The target was a phage tail terminator family protein from Paenibacillus.

Target sequence: MVVINDVKDSVVSTIATTFPTIEVYDERMEQGFNEPCFFVLMFPVAHTKQRDRRYIRSHSFDIHYFNNDNYTACHDMAEQLYSLMDLITMDGKLIRGEAMTHEIVDGVLHFNVRYDFHVLRERAPGDKMQNLYQEGRLK

Starting minibinder, 63 residues: SKRKFLRKMIRSFLYRLKKYEAELKEEGYSDEEIFRILSKMFRRFMKFIGEEGREVYLEMLRE

The two are predicted to dock like this:
Amino acid sequence: MVVINDVKDSVVSTIATTFPTIEVYDERMEQGFNEPCFFVLMFPVAHTKQRDRRYIRSHSFDIHYFNNDNYTACHDMAEQLYSLMDLITMDGKLIRGEAMTHEIVDGVLHFNVRYDFHVLRERAPGDKMQNLYQEGRLK
Amino acid sequence: SKRKFLRKMIRSFLYRLKKYEAELKEEGYSDEEIFRILSKMFRRFMKFIGEEGREVYLEMLRE
């Protein structure tokens, strides 16, 4: 099962590993703010219009890149992020980035990417143990 | 400067939060659910930017 913060941690780790000299912030941190830097925000949405136990959880990321209003640096970074965020590693597995777009607003790069997971609504932790109970009760 | 950077960060955050509100509405979240989600995110962000960031935010509200 994918925990929401595991996705954010994977995105942050990918960026930090690739750009080791650029500080990466998210809202869980309290640090000094020095440019250049990244600021990572995550916006989860559950798509539950289907009435079965399966649903899609979308994790939309807005990766902000600040570099002193340097538009050329923002364009260069956007190109790198399109390549980098296309396929990232989470818990040893590859996940694909979707709906990648960018825009530069007031000298700040906004790079958007979404990672979707199919989630099954479960009643309790430890489904393996409950499997035994369910088989015994079906008869 | 630090305050100029904080203003950009706050503006970017508020811009994206408004889009998130619209996304949640489109997906059928209730007004109560949306308020709880956005309020939690806003509080975390206000804590993240610290005292100086919150002062900058208050100055921006007067503009």

All structures and binding effects described here were predicted by computation, and none was measured.

The first mutant, S12→Y with Y29→L, was inferior to the starting design by the score. In binder helix 1, S12 had rested against target H64, and tyrosine also reached D62 and H110. In the binder's loop, leucine could not keep the hydrogen bond from Y29 to the backbone of target A46, and binder E27 lost its hold on target H47. These losses may have outweighed the new contacts. The starting design remained the incumbent.

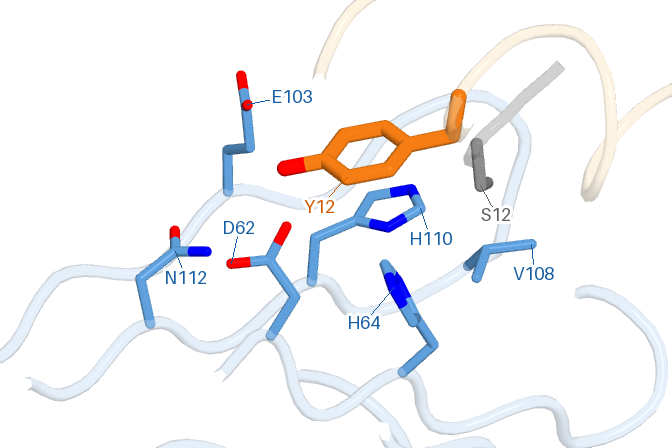
S12→Y, with the old side chain in gray, the new one in orange, and target residues including D62, H64 and H110 in blue. Here and below, any dashes link polar atoms that lie close in one sampled model; the text counts only contacts that most of the models share.

F5→I, alone, made the binder more likely to bind, by the model. In helix 1, isoleucine kept the ring's contacts with target F33, E35 and F66 but not C37, and binder S12 gained a hydrogen bond to target H64. The smaller hydrophobic side chain may have let the helix settle better. This mutant became the incumbent.

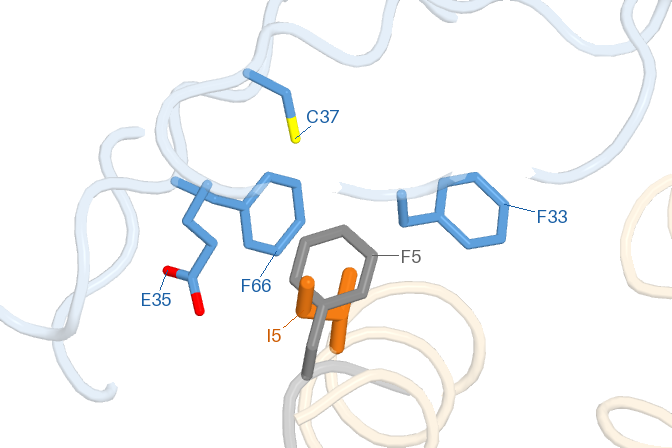
F5→I beside target F33, E35, C37 and F66.

Combining S12→A, E23→F and M41→R left the score essentially level. A12 still touched target H64 but lost the hydrogen bond, and F23 leaned on target V45. From helix 2, R41 formed a salt bridge with target E27 and a hydrogen bond to the M42 backbone. The binder shifted, and its Y20 lost packing against target P44 and V45, so gains and losses perhaps cancelled. The replacements were not kept.

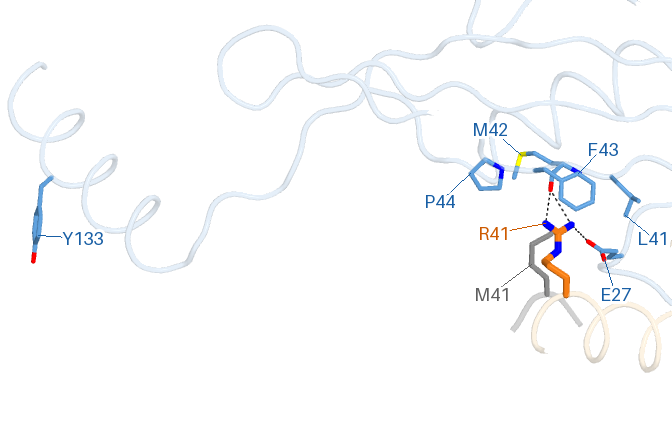
M41→R with target E27, M42 and F43 among the surrounding residues.

With L24→F and Y29→D, the binder was predicted to bind far more weakly, and the incumbent stood. L24 had only grazed target P44 and V45, while Y29 had bonded to the backbone of target A46. The mutant could not be placed reliably on the target, so there were no new contacts to explain the drop or assign it to either replacement.

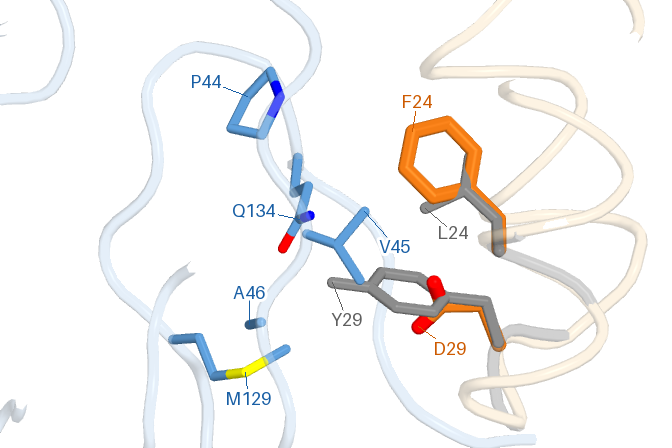
L24→F and Y29→D, overlaid on the earlier design's pose, near target P44, V45 and A46.

The pair M9→L and S12→Q was inferior by the score and was dropped. L9, in helix 1, met the same target rings as methionine: F33, F39 and F66. Q12 lay against target H64 and H110, with its hydrogen bond now going to H110 instead of H64. These contacts offered no clear cause for the decline.

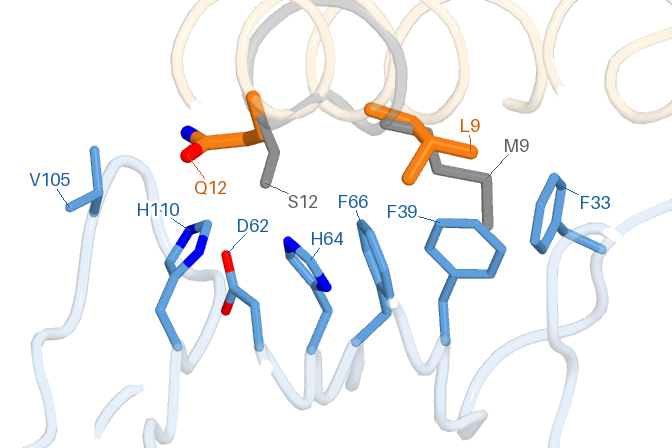
M9→L and S12→Q facing target F33, F39, H64, F66 and H110.

A mutant carrying R16→F, E23→F and M41→R was predicted to bind more tightly. Where R16 had touched only target F43, F16 spread from helix 1 across L41, M42, F43 and D62. F23 lay on target F43 and P44, and R41 again engaged target E27 and the M42 backbone. The binder shifted, gaining a salt bridge from its K8 to target E35 and a hydrogen bond from its Y15 to target E103, while losing other hydrogen bonds. Because E23→F and M41→R had brought no net gain alongside S12→A, a ring at position 16 on this largely hydrophobic patch was a plausible contributor, though it was not tested alone. All three passed into the new incumbent.

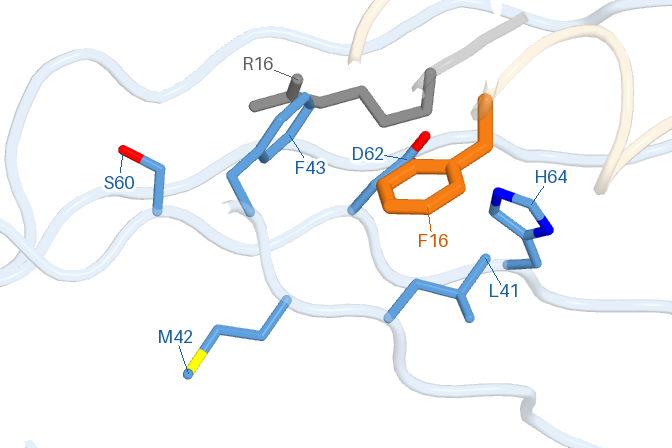
R16→F beside target L41, M42, F43 and D62.

M9→A, F16→V and E27→D together made binding far less likely, by the model. A9 no longer reached target F39, and V16 lost target M42. Binder residue 27 made only glancing contact in either form. The binder also moved, separating its L6 from target F33 and its S12 from target H64 and F66. Shortening two hydrophobic side chains probably left the interface underfilled, and the mutant was discarded.

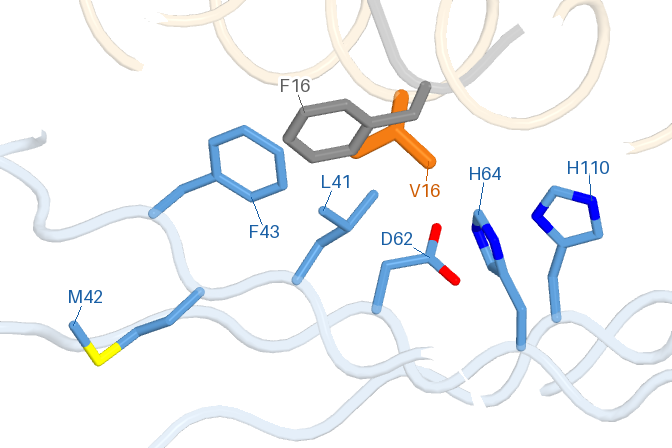
F16→V with nearby target L41, M42, F43 and D62.

Predicted binding was about unchanged by I5→L with I49→M. I5 had been touching target F33 and E35, and leucine added N34, C37 and F66. In helix 2, M49 merely brushed target F33, as isoleucine had, while binder L24 lost target P44. The wider contact at position 5 brought no net benefit in this pairing, so the incumbent stayed.

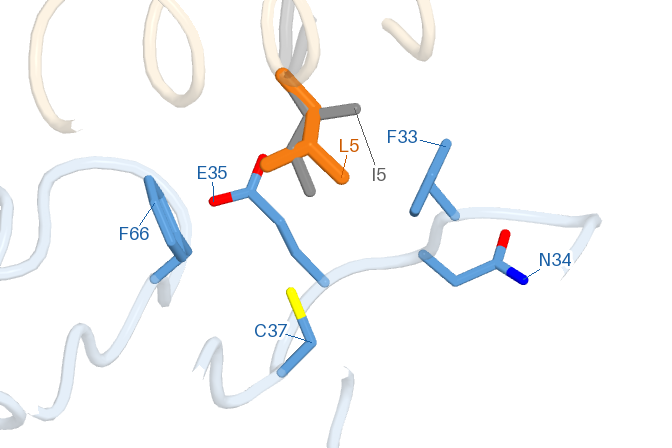
I5→L among target F33, N34, E35, C37 and F66.

The single replacement L6→M was inferior by the score. Both side chains lay against target F33 from helix 1, and the only contact lost was a distant one, between binder L24 and target P44. Branched leucine may have suited the ring better than flexible methionine, but the contacts did not settle this. L6 was retained.

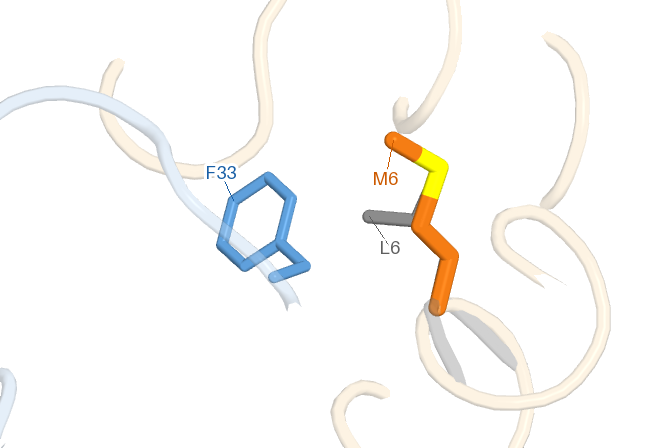
L6→M next to target F33.

R44→H, in helix 2, weakened predicted binding. Arginine had formed a salt bridge with target E27, whereas histidine touched that residue and hydrogen-bonded to its backbone. A shorter, mostly uncharged side chain was apparently a poorer partner for the carboxylate, and R44 stayed.

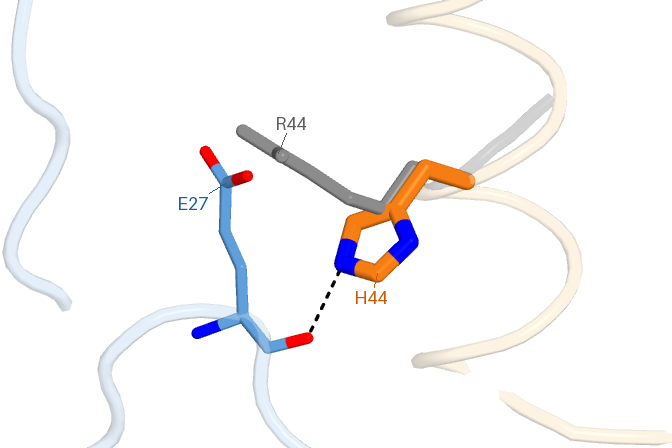
R44→H next to target E27.

The mutant with S12→L, E26→Q and F48→L was far less likely to bind, by the model, and was set aside. S12 had sat against target H64 and F66, and E26 had made no lasting contact. F48, in helix 2, had covered a broad target patch of Y25, E27, R28, E30, F33 and F39. No dependable complex emerged, so crowding at position 12 and loss of the ring at 48 were only possible explanations.

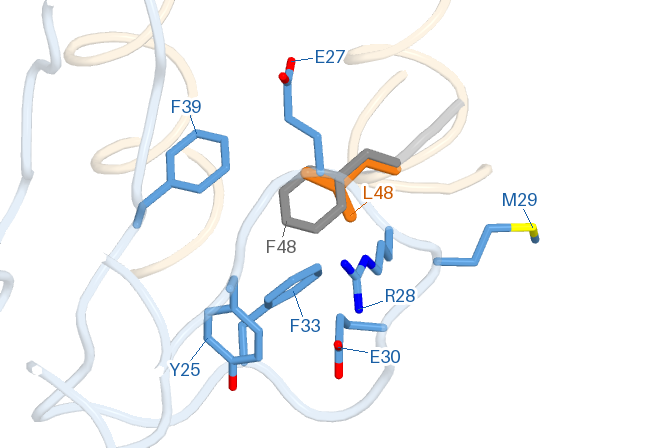
F48→L, superimposed on the earlier design's pose, near target Y25, E27, F33 and F39.

Pairing I5→L with L14→M gave a mutant that was superior by the score. L5 again extended beyond target F33 and E35 to N34, C37 and F66. Binder K2 gained contact with target F33, while binder R44 lost its salt bridge to target E27. Position 14, in helix 1, had no persistent target contact before or after, so the contacts did not explain why this pairing outdid I5→L with I49→M. Both replacements entered the incumbent.

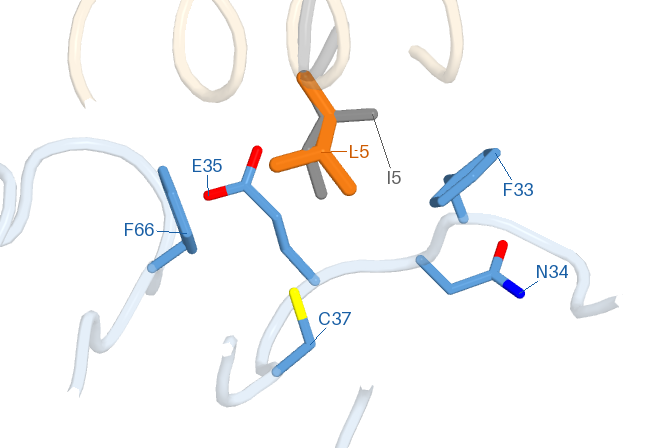
I5→L against target F33, N34, E35, C37 and F66.

E33→L and F48→H were predicted to make the binder bind more weakly. In helix 2, L33 gave up the glutamate's salt bridge with target R137. H48 kept contact with target F33 and F39 and hydrogen-bonded to the backbones of D26 and M29, but lost Y25. The missing charge pair or the more polar ring in an aromatic patch could have been responsible. Neither replacement was kept.

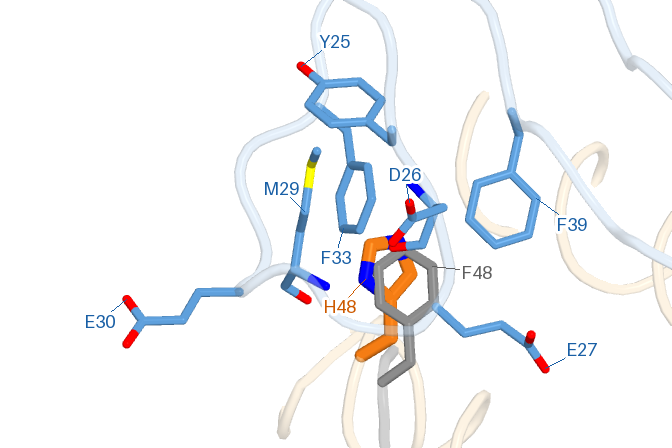
F48→H amid target Y25, D26, M29, F33 and F39.

By the score, K8→P with F23→Y was far inferior to the incumbent, which stayed. P8 still touched target F66 but lost the lysine's salt bridges to target E35 and D69. Proline also lacks a backbone NH and may have distorted helix 1. Y23 kept target F43, exchanged P44 for V45 and hydrogen-bonded to the A46 backbone. Its effect could not be separated from that of the proline.

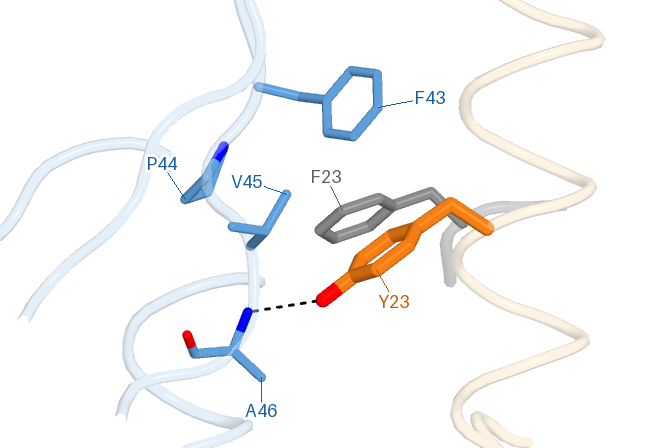
F23→Y along target F43, P44, V45 and A46.

Much weaker binding was predicted for L5→M with R41→M. M5 held target F33, E35 and F66 but not N34 or C37. M41 lost the salt bridge to target E27 and only skimmed target M42. Binder K2, F16 and K19 also lost contacts, suggesting a loosening along the interface. The incumbent kept L5 and R41.

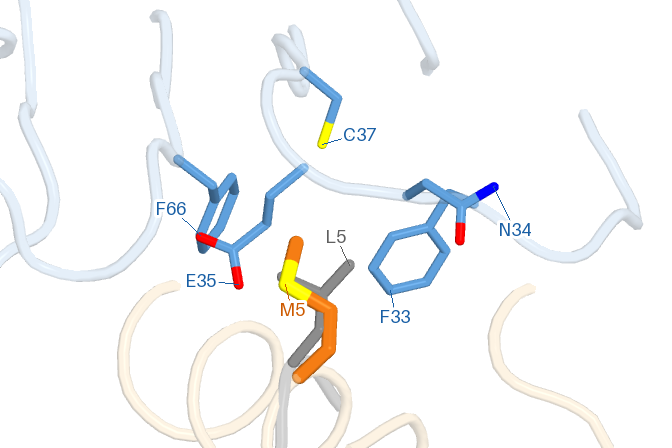
L5→M near target F33, N34, E35, C37 and F66.

F23→R with G28→Y was less likely to bind, by the model, and was not carried forward. R23 touched target F43 and V45 but lost the ring's contacts with P44 and A46. In the binder's loop, the G28 backbone had hydrogen-bonded to target R137, whereas Y28 found no stable partner, and the binder shifted. Glycine may have allowed a loop shape that tyrosine could not, though either replacement could have caused the decline.

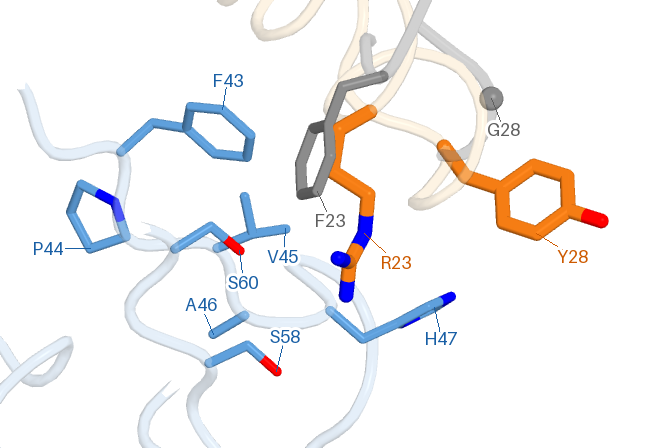
F23→R and G28→Y with target F43, P44, V45 and A46 in view.

I49→Y, alone, was inferior by the score. Isoleucine had scarcely reached target F33, whereas tyrosine lay against Q31 and F33 and hydrogen-bonded to Q31. However, binder L5 lost target N34 and C37, and binder K19 lost target F43. Despite some gains elsewhere, accommodating the larger ring may have cost more than it added. The incumbent was unchanged.

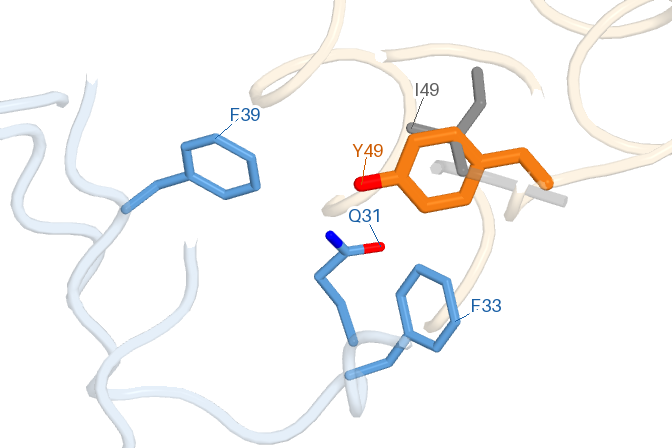
I49→Y beside target Q31, F33 and F39.

The best design overall was the incumbent formed by I5→L and L14→M. It differed from the start by F5→L, L14→M, R16→F, E23→F and M41→R, was far superior to it by the score, and had a confidently predicted interface.

Final sequence: SKRKLLRKMIRSFMYFLKKYEAFLKEEGYSDEEIFRILSKRFRRFMKFIGEEGREVYLEMLRE

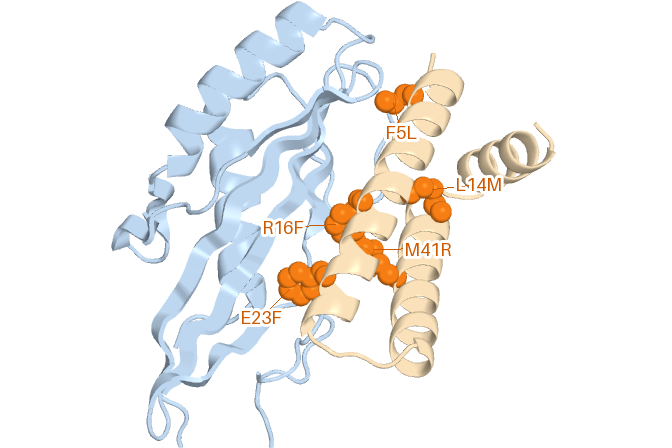
The whole final complex, with the target in pale blue, the binder in pale orange and the side chains that differ from the start as orange spheres.

The predictions favored a binder whose helix 1 laid hydrophobic side chains across two target patches. Binder L5, L6 and M9 covered the aromatic patch of target F33, F39 and F66, joined by binder F45 and F48 from helix 2, and a branched aliphatic residue suited position 5. Binder rings at 16, 20 and 23 covered the stretch from target L41 to A46. Between the patches, position 12 appeared to need a small residue against target H64: every mutant that enlarged it fared worse, although each carried other replacements.

Around this core, the favored design paired binder K8 with target E35 and D69, binder K19 with target D62, binder R41 with target E27, and binder E33 with target R137. It also kept G28 and Y29 in its loop. Single replacements argued against methionine at binder position 6, histidine at 44 and tyrosine at 49. Combined replacements argued, less directly, against shrinking residues 9, 16 or 48, putting proline in helix 1, altering the loop or stripping out those charge pairs. Added contacts often failed to improve predicted binding when existing ones were lost in exchange.